Researcher: The target is a PqqD family protein from the Terrabacteria group, with this sequence: MKISKEFMLREIAGEYIVVPTGQAVFRFMGLITVNEVGAFLWETLQNQACTEQQLTNLVCEMYQVEEKVARQDVEEFVKALKEREILE

The starting design is a 90-residue minibinder: MSEKERKEQEETLELAGEVIIAVFNSMTEEEKEAAKTPAGSEHFVEFVEKLFALAKALRKTKSGKKAKRLKKEIGQIGKKLIRKLKKLIQ

Here is the predicted structure of the unmutated complex.
């Protein structure tokens, strides 16, 4: 999975906001925010395609948390982005 | 984040989303096409940045008069976006 080029992440007033651009503007389904882990995952998926397991492994390595915690965070992140058609 | 902060964030996002939908519903087809261009997308991103900052400020205010002023400013940035899109058409 990979982040669609029709979406941008912006840090605004201390929060990371997902903003649609181009054609995605007209599929607007509400603004969402992501936390710092979500911003890390976003930057990763902008640059390369990853599986959920690969993302989980990266979160474990970067944040030194147990796989169960990382997997839940990754699953919530992926679900939110899929609901908005952000993932390719 | 506390439950109060999470609820306040959700309210901020809901307000911003409602404004965006209202602005979209006011656009002509030509303005919508202009918004799809690289320049139009930059104007839209700028609009969202300003909108979110104003919505967050509105959430923090307790004053009814200050809240009215912030709501007016939100309307004005929506109109400014549409004027910028119209310039791209011509």
């Amino acid at each position: 999975m990979k982040i669609s080029k029709e979406f941008m992440l912006r840090e605004i007033a201390g929060e990371y906001i997902v903003v649609p651009t181009g054609q995605a503007v007209f599929r607007f389904m509400g603004l969402i925010t992501v936390n710092e882990v979500g911003a890390f995952l976003w930057e990763t998926l902008q640059n390369q395609a990853c599986t959920e397991q690969q993302l989980t492994n990266l979160v474990c390595e970067m944040y030194q948390v147990e796989e169960k915690v990382a997997r839940q965070d990754v699953e919530e992140f992926v679900k939110a982005l899929k609901e908005r058609e952000i993932l390719e | 984040m506390s439950e109060k902060e999470r609820k306040e964030q959700e309210e901020t996002l809901e307000l911003a989303g409602e404004v965006i939908i209202a602005v979209f519903n006011s656009m002509t087809e030509e303005e919508k096409e202009a918004a799809k261009t690289p320049a139009g997308s930059e104007h839209f991103v700028e609009f969202v940045e300003k909108l979110f900052a104003l919505a967050k400020a509105l959430r923090k205010t307790k004053s009814g008069k200050k809240a009215k002023r912030l709501k007016k400013e939100i309307g004005q940035i929506g109109k400014k976006l549409i004027r910028k899109l119209k310039k791209l058409i011509q």

What is the site like?

Modeller: The target's strands present nonpolar Ile12, Ile17 and Val19 alongside charged Arg10 and Glu15. A helical stretch adds Val25, Phe26 and Phe28, followed by a loop containing Met29, Gly30 and Leu31. All structures and changes in binding discussed here are predicted, not measured.

Researcher: The first trial is Lys36Leu, in binder helix 2. The starting design has no reliable pose, so the lysine's partners are unknown. Would the complex be more or less stable?

Modeller: About equally stable, by prediction. The pose stays uncertain, leaving no contacts to interpret. The starting design remains the parent, meaning the best design so far.

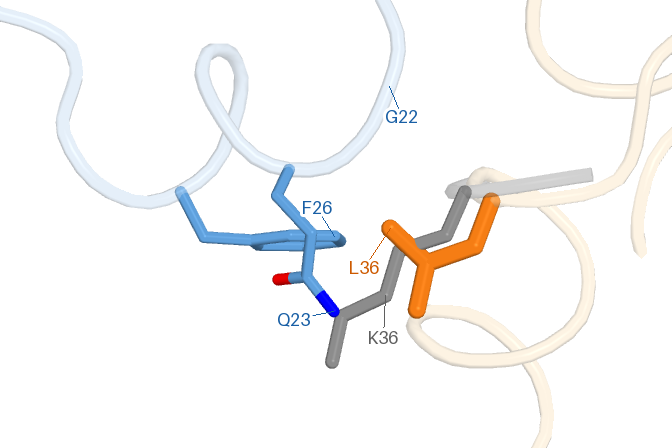
Lys36Leu near target Gly22, Gln23 and Phe26, with the old side chain gray, the new one orange and target residues blue. Dashes in these pictures mark polar contacts in a single prediction; the text counts only contacts that most of the models share.

Researcher: Binder Lys56, in helix 3, also has no dependable contacts. Is Lys56Tyr an upgrade?

Modeller: No, more of a predicted sidegrade. Trading a charge for an aromatic ring leaves the placement unresolved, and the lysine stays.

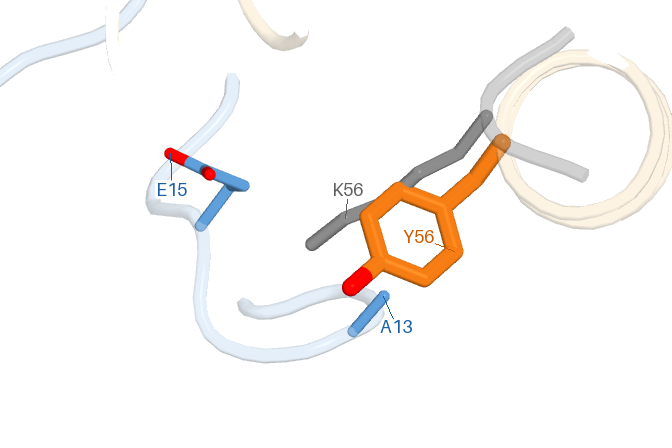
Lys56Tyr with target Ala13 and Glu15.

Researcher: Gly17Arg replaces a glycine in binder helix 1, its partners likewise unknown. Is that neutral for binding?

Modeller: No, it's predicted to be beneficial. The binder now takes a credible pose, with the arginine against target Gly30. A long side chain probably helps by reaching that loop, and arginine also suits a helix better than glycine does. This becomes the parent.

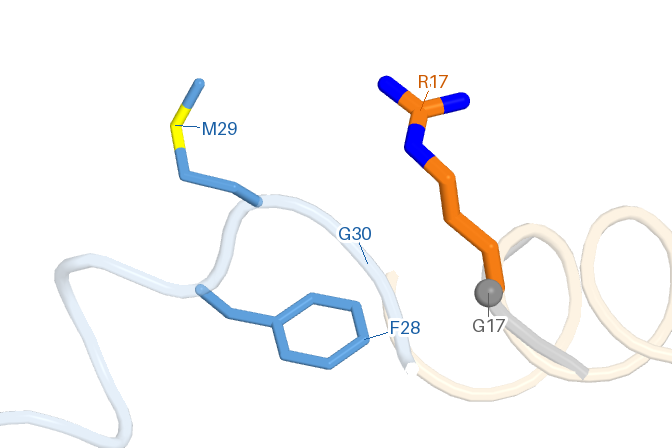
Gly17Arg with target Phe28, Met29 and Gly30.

Researcher: In this parent, Phe52 in helix 3 lies against target Ile12, Glu15 and Ile17. Would Phe52Thr make the complex more or less stable?

Modeller: Less stable in the model, and the pose becomes doubtful. Threonine is probably too small and polar to cover those isoleucines as the ring does. Phenylalanine stays.

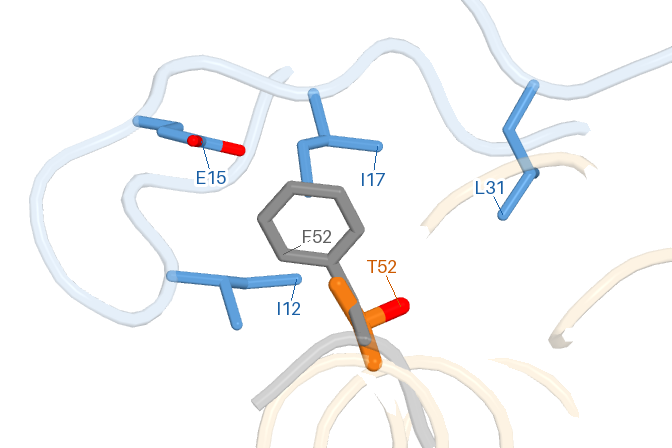
Phe52Thr with target Ile12, Glu15, Ile17 and Leu31.

Researcher: Binder Lys36 now rests on target Phe26. Is Lys36Asp an upgrade?

Modeller: No, a predicted downgrade, with no trustworthy placement. Lysine can lay its long carbon chain along an aromatic ring, whereas aspartate probably offers too little reach and nonpolar surface.

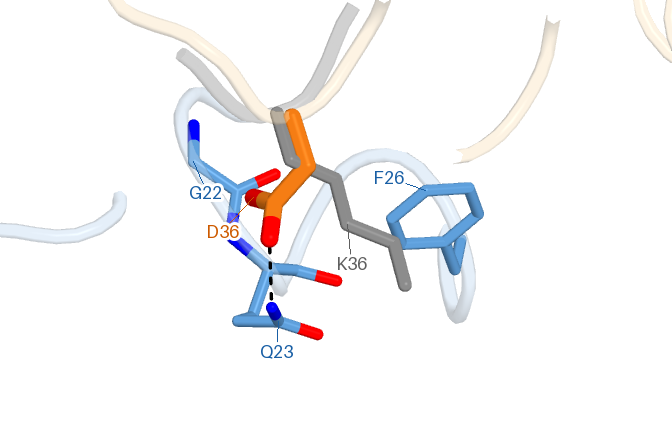
Lys36Asp with target Gly22, Gln23 and Phe26.

Researcher: Binder Lys32, in helix 2, also touches target Phe26. Is Lys32Met a neutral mutation?

Modeller: Yes, it's computed to be neutral. Methionine keeps that contact, suggesting that a flexible chain matters more than charge here. Elsewhere, binder Leu13 meets target Ile32, and binder Arg17 trades its contact with target Gly30 for hydrogen bonds to the backbone of target Phe28 and Leu31. Losses may offset these gains: binder Gln9 gives up its hydrogen bond to target Glu15, and binder Ile20 leaves target Leu31. The parent is unchanged.

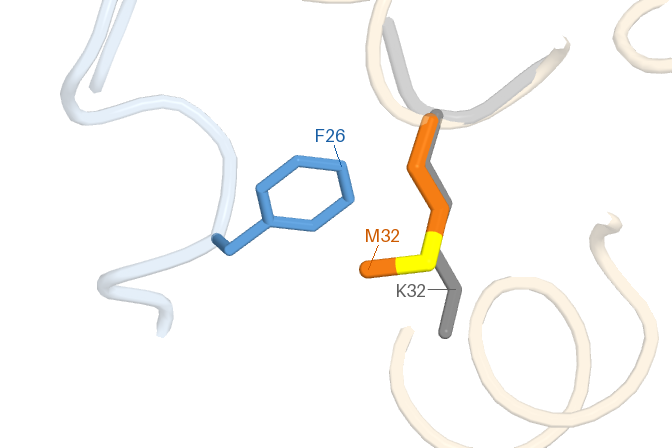
Lys32Met with target Phe26.

Researcher: Binder Val45, in helix 3, sits against target Arg10. With Val45Trp, would the complex be more or less stable?

Modeller: Far less stable, the prediction says, with no clear pose. The space beside the target arginine probably cannot accommodate tryptophan's double ring.

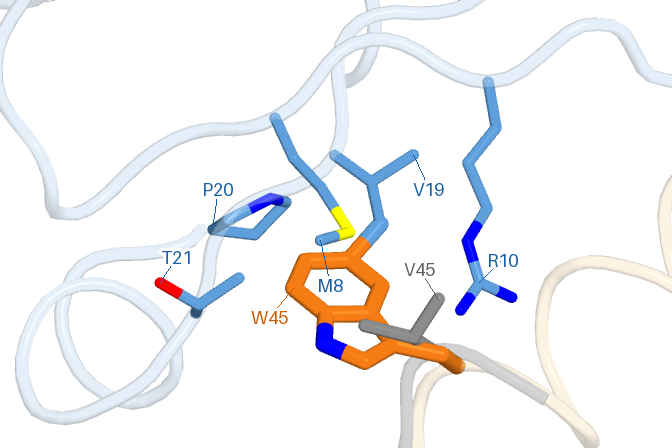
Val45Trp with target Met8, Arg10, Val19, Pro20 and Thr21.

Researcher: Arg17Ala shortens the binder side chain that touches target Gly30. Is it an upgrade?

Modeller: No, it's modelled as a downgrade. Alanine contacts target Phe28 instead. Since alanine is an excellent helix former, arginine seems to contribute more than helix stability.

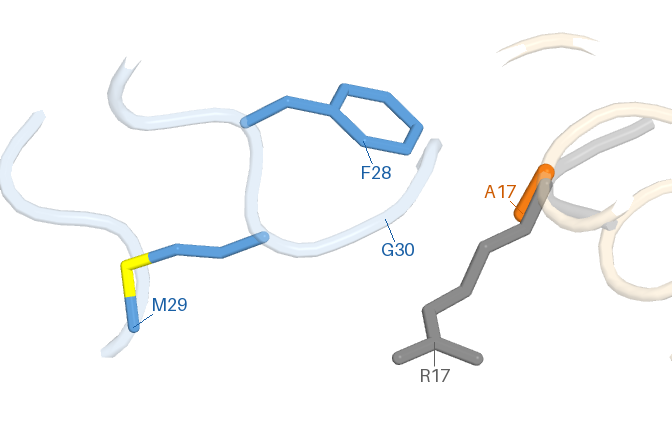
Arg17Ala with target Phe28, Met29 and Gly30.

Researcher: Arg17Met puts a long, uncharged chain at the same spot by target Gly30. Is that neutral?

Modeller: No, it's expected to be detrimental, and the placement turns uncertain. Length alone appears insufficient, which points to arginine's charged, hydrogen-bonding tip.

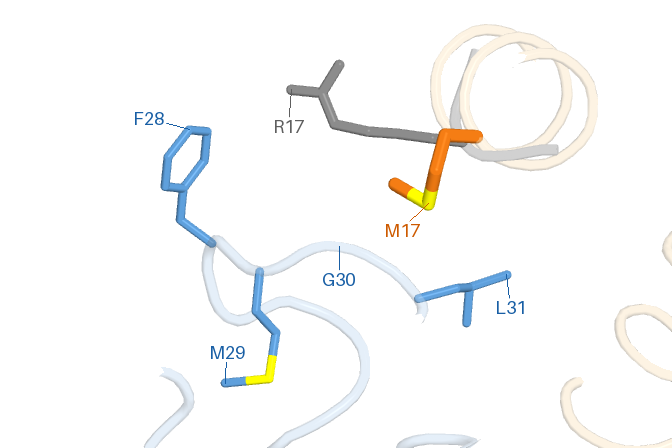
Arg17Met with target Phe28, Met29, Gly30 and Leu31.

Researcher: Val45Glu puts an acid where the binder's valine meets target Arg10. Is the complex more or less stable?

Modeller: Much less stable by prediction, without a reliable pose. Opposite charges don't guarantee a useful salt bridge. With tryptophan also faring badly, this position probably needs a compact, nonpolar side chain.

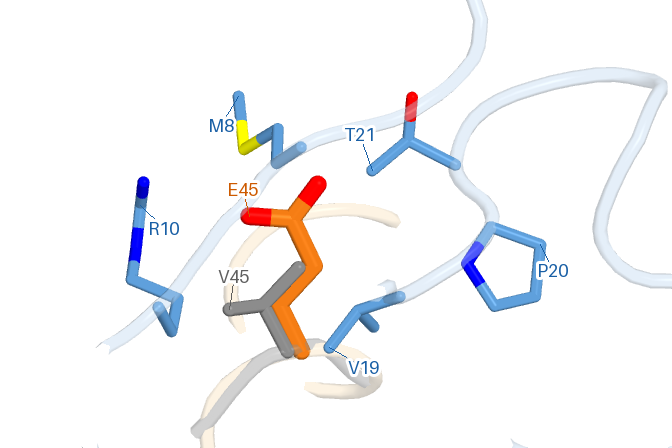
Val45Glu laid onto the parent's pose, with target Met8, Arg10, Val19, Pro20 and Thr21.

Researcher: Is Arg17Phe an upgrade, with a ring replacing the binder arginine beside target Gly30?

Modeller: No, a large predicted downgrade, and the binder has no settled position. A rigid ring that cannot donate hydrogen bonds is probably a poor partner for the loop's backbone.

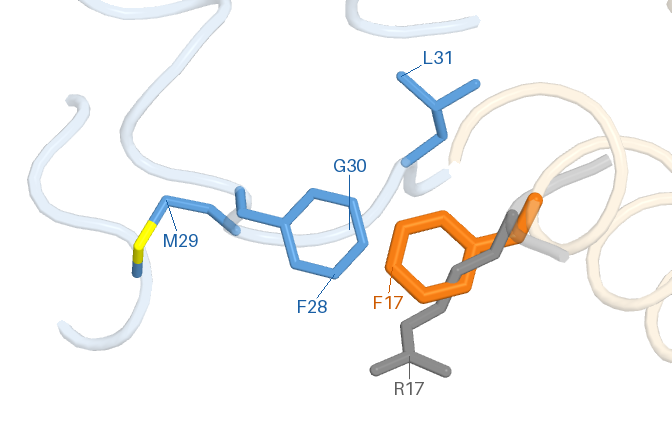
Arg17Phe with target Phe28, Met29, Gly30 and Leu31.

Researcher: Arg17Val tries a short, branched residue at that contact with target Gly30. Is it neutral for binding?

Modeller: No, it's computed to be strongly detrimental, again with an unresolved pose. Valine lacks arginine's reach and polar tip, and its branching near the backbone may also weaken the helix. Arginine stays.

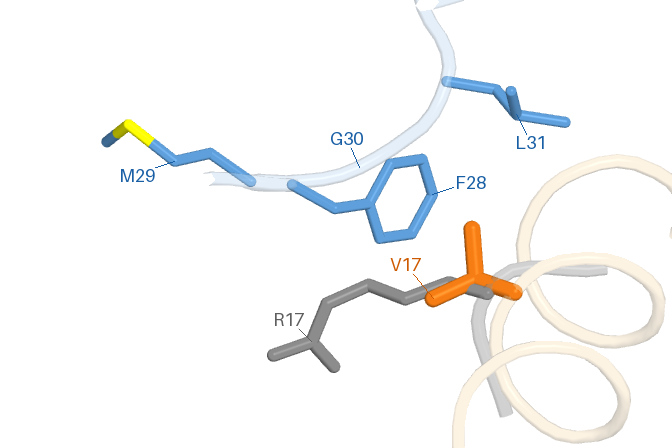
Arg17Val with target Phe28, Met29, Gly30 and Leu31.

Researcher: Phe52Asp replaces the binder ring over target Ile12, Glu15 and Ile17. Would the complex gain or lose stability?

Modeller: It's predicted to lose a great deal, and no convincing pose remains. Like threonine, aspartate gives up nonpolar surface. It may also repel target Glu15, which would account for the larger penalty.

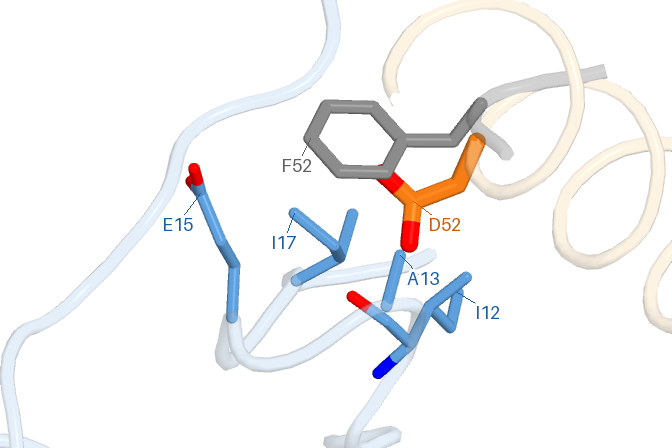
Phe52Asp laid onto the parent's pose, with target Ile12, Ala13, Glu15 and Ile17.

Researcher: Lys36Asn puts an uncharged amide where the binder's lysine touches target Phe26. Is it an upgrade?

Modeller: No, a downgrade in the model, with the placement in doubt. Asparagine and aspartate both lose ground, so the likely problem is a short, polar side chain rather than negative charge alone.

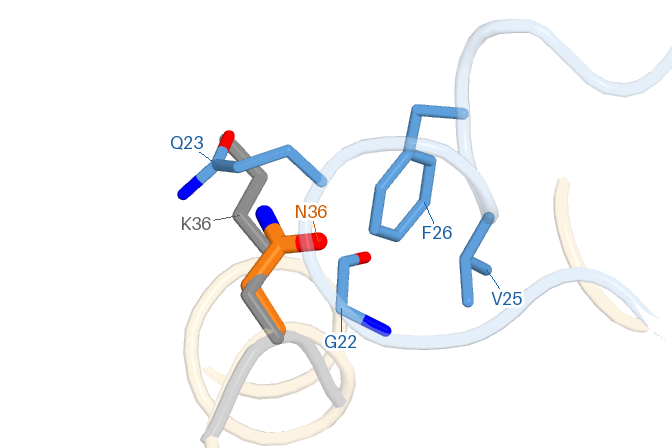
Lys36Asn laid onto the parent's pose, with target Gly22, Gln23, Val25 and Phe26.

Researcher: Binder Ala16, in helix 1, only grazes target Leu31. Is Ala16Val neutral?

Modeller: Yes, neutral as predicted. Valine makes fuller contact with target Leu31, but binder Ile20 and Val48 both lose touch with that leucine. The added bulk seems merely to redistribute the packing, and alanine is retained.

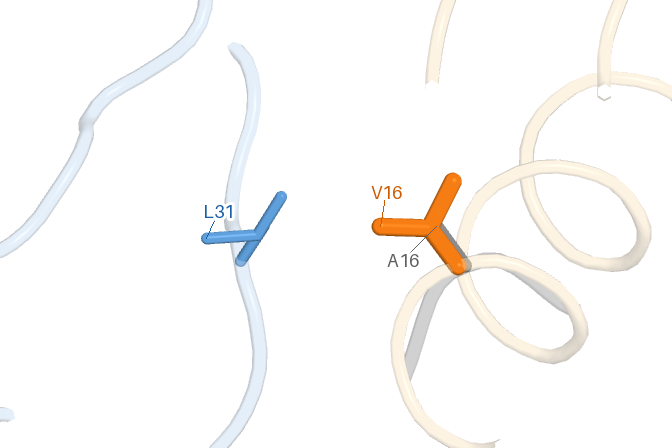
Ala16Val with target Leu31.

Researcher: Lys32Tyr places an aromatic ring where the binder's lysine meets target Phe26. Would that complex be more or less stable?

Modeller: Far less stable in the prediction, with no dependable pose. Flexible lysine and methionine both fit here, so tyrosine may be too broad and rigid.

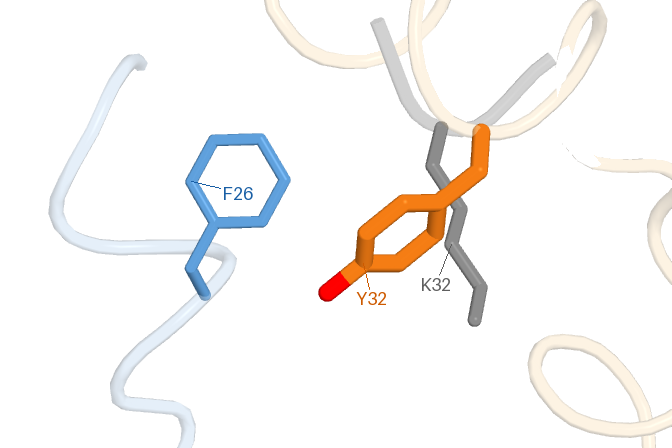
Lys32Tyr with target Phe26.

Researcher: Binder Phe24, in helix 1, contacts target Val25 and Phe26. Is Phe24Leu an upgrade?

Modeller: Yes, a large predicted upgrade, and it becomes the parent. Leucine keeps both contacts and adds target Phe28. Binder Ile21 also reaches target Phe28, and binder Lys36 meets target Gln23. The smaller nonpolar side chain probably lets the binder nestle more closely against the target's helical stretch.

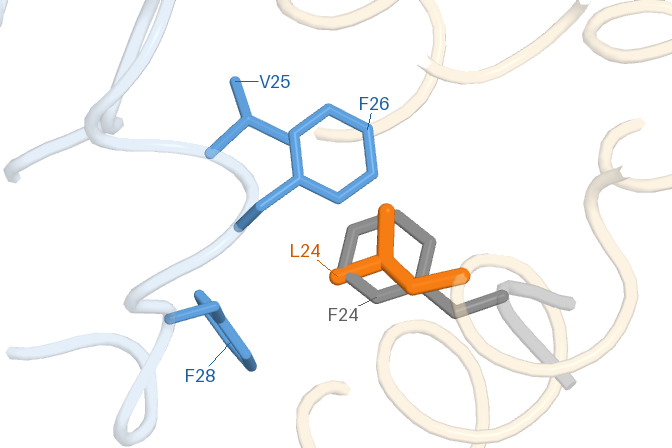
Phe24Leu with target Val25, Phe26 and Phe28.

Researcher: Binder Val48, in helix 3, rests on target Val19 and Leu31. Is Val48Ala neutral for binding?

Modeller: No, it's modelled as beneficial, and it is carried forward. Alanine keeps both partners. Binder Leu13 gains target Ile32, and binder Arg17 hydrogen-bonds to the backbone of target Phe28 and Met29, although binder Ile20, Ile21 and Leu24 lose contact with target Phe28. Less bulk may let the helices shift into a position that favors those hydrogen bonds.

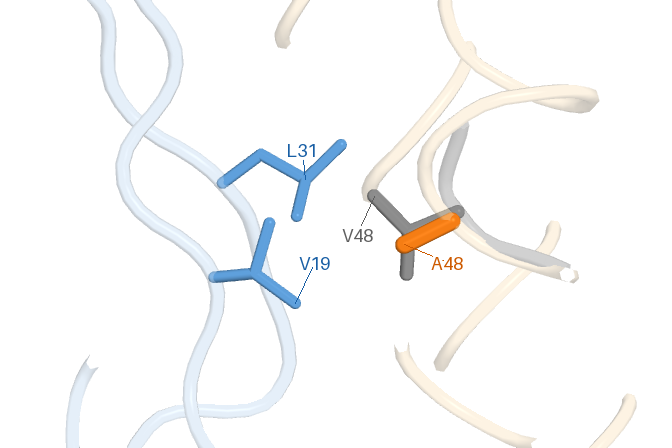
Val48Ala with target Val19 and Leu31.

Researcher: In this parent, Arg17Gly removes the side chain bonded to the backbone of target Phe28 and Met29. Is the complex more or less stable?

Modeller: Far less stable, as computed. Glycine only brushes target Phe28 and Leu31. Binder Ile20 and Ile21 regain target Phe28, and binder Glu49 meets target Ile12. However, binder Ile20 leaves target Met29 and Gly30, and binder Leu24 also leaves target Met29. The arginine probably holds helix 1 against this loop, and it stays.

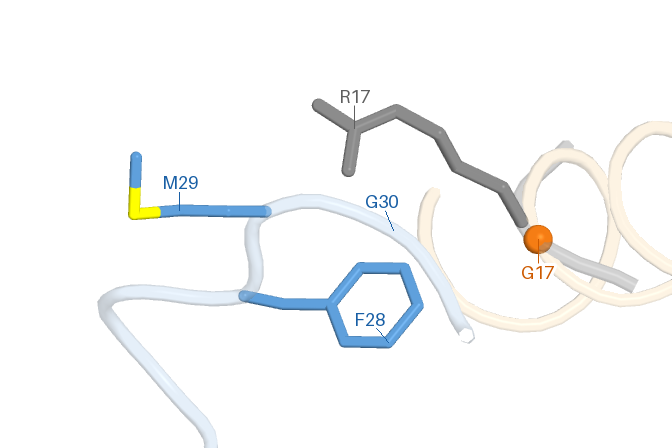
Arg17Gly with target Phe28, Met29 and Gly30.

Researcher: Which design is best overall?

Modeller: The one carrying Gly17Arg, Phe24Leu and Val48Ala, which is predicted to bind far better than the start: MSEKERKEQEETLELAREVIIAVLNSMTEEEKEAAKTPAGSEHFVEFAEKLFALAKALRKTKSGKKAKRLKKEIGQIGKKLIRKLKKLIQ

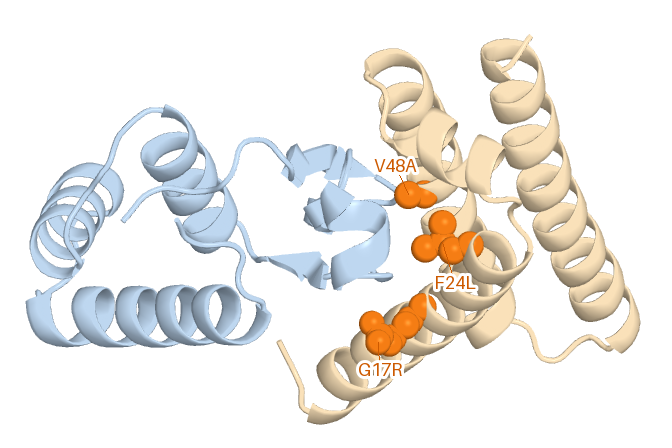
The final complex, with the target pale blue, the binder pale orange and the side chains changed by Gly17Arg, Phe24Leu and Val48Ala as orange spheres.

Researcher: What does this target want from a binder?

Modeller: The predictions favor arginine at binder position 17, reaching the backbone of target Phe28 and Met29, and phenylalanine at binder position 52, covering target Ile12 and Ile17. They favor modest nonpolar side chains in between: binder Leu24 against target Val25 and Phe26, binder Ala48 against target Val19 and Leu31, and binder Val45 against target Arg10. Around target Phe26 they prefer long, flexible chains, with lysine or methionine at binder position 32 and lysine at 36.

Polar contacts complete the modelled interface. Binder Gln9 hydrogen-bonds to target Glu15 and Thr33, while binder Glu49 and Lys56 form salt bridges with target Arg10 and Glu15 respectively, though no trial establishes what these are worth. The neutral results for Lys36Leu and Lys56Tyr come from a parent without a reliable pose, so they say little about this interface.

In the binder, the predictions argue against small or nonpolar replacements for Arg17, short polar residues at 36 and 52, tyrosine at 32, and tryptophan or glutamate at 45. They also discourage extra bulk at 24 and 48, where the smaller side chain appears to fit better.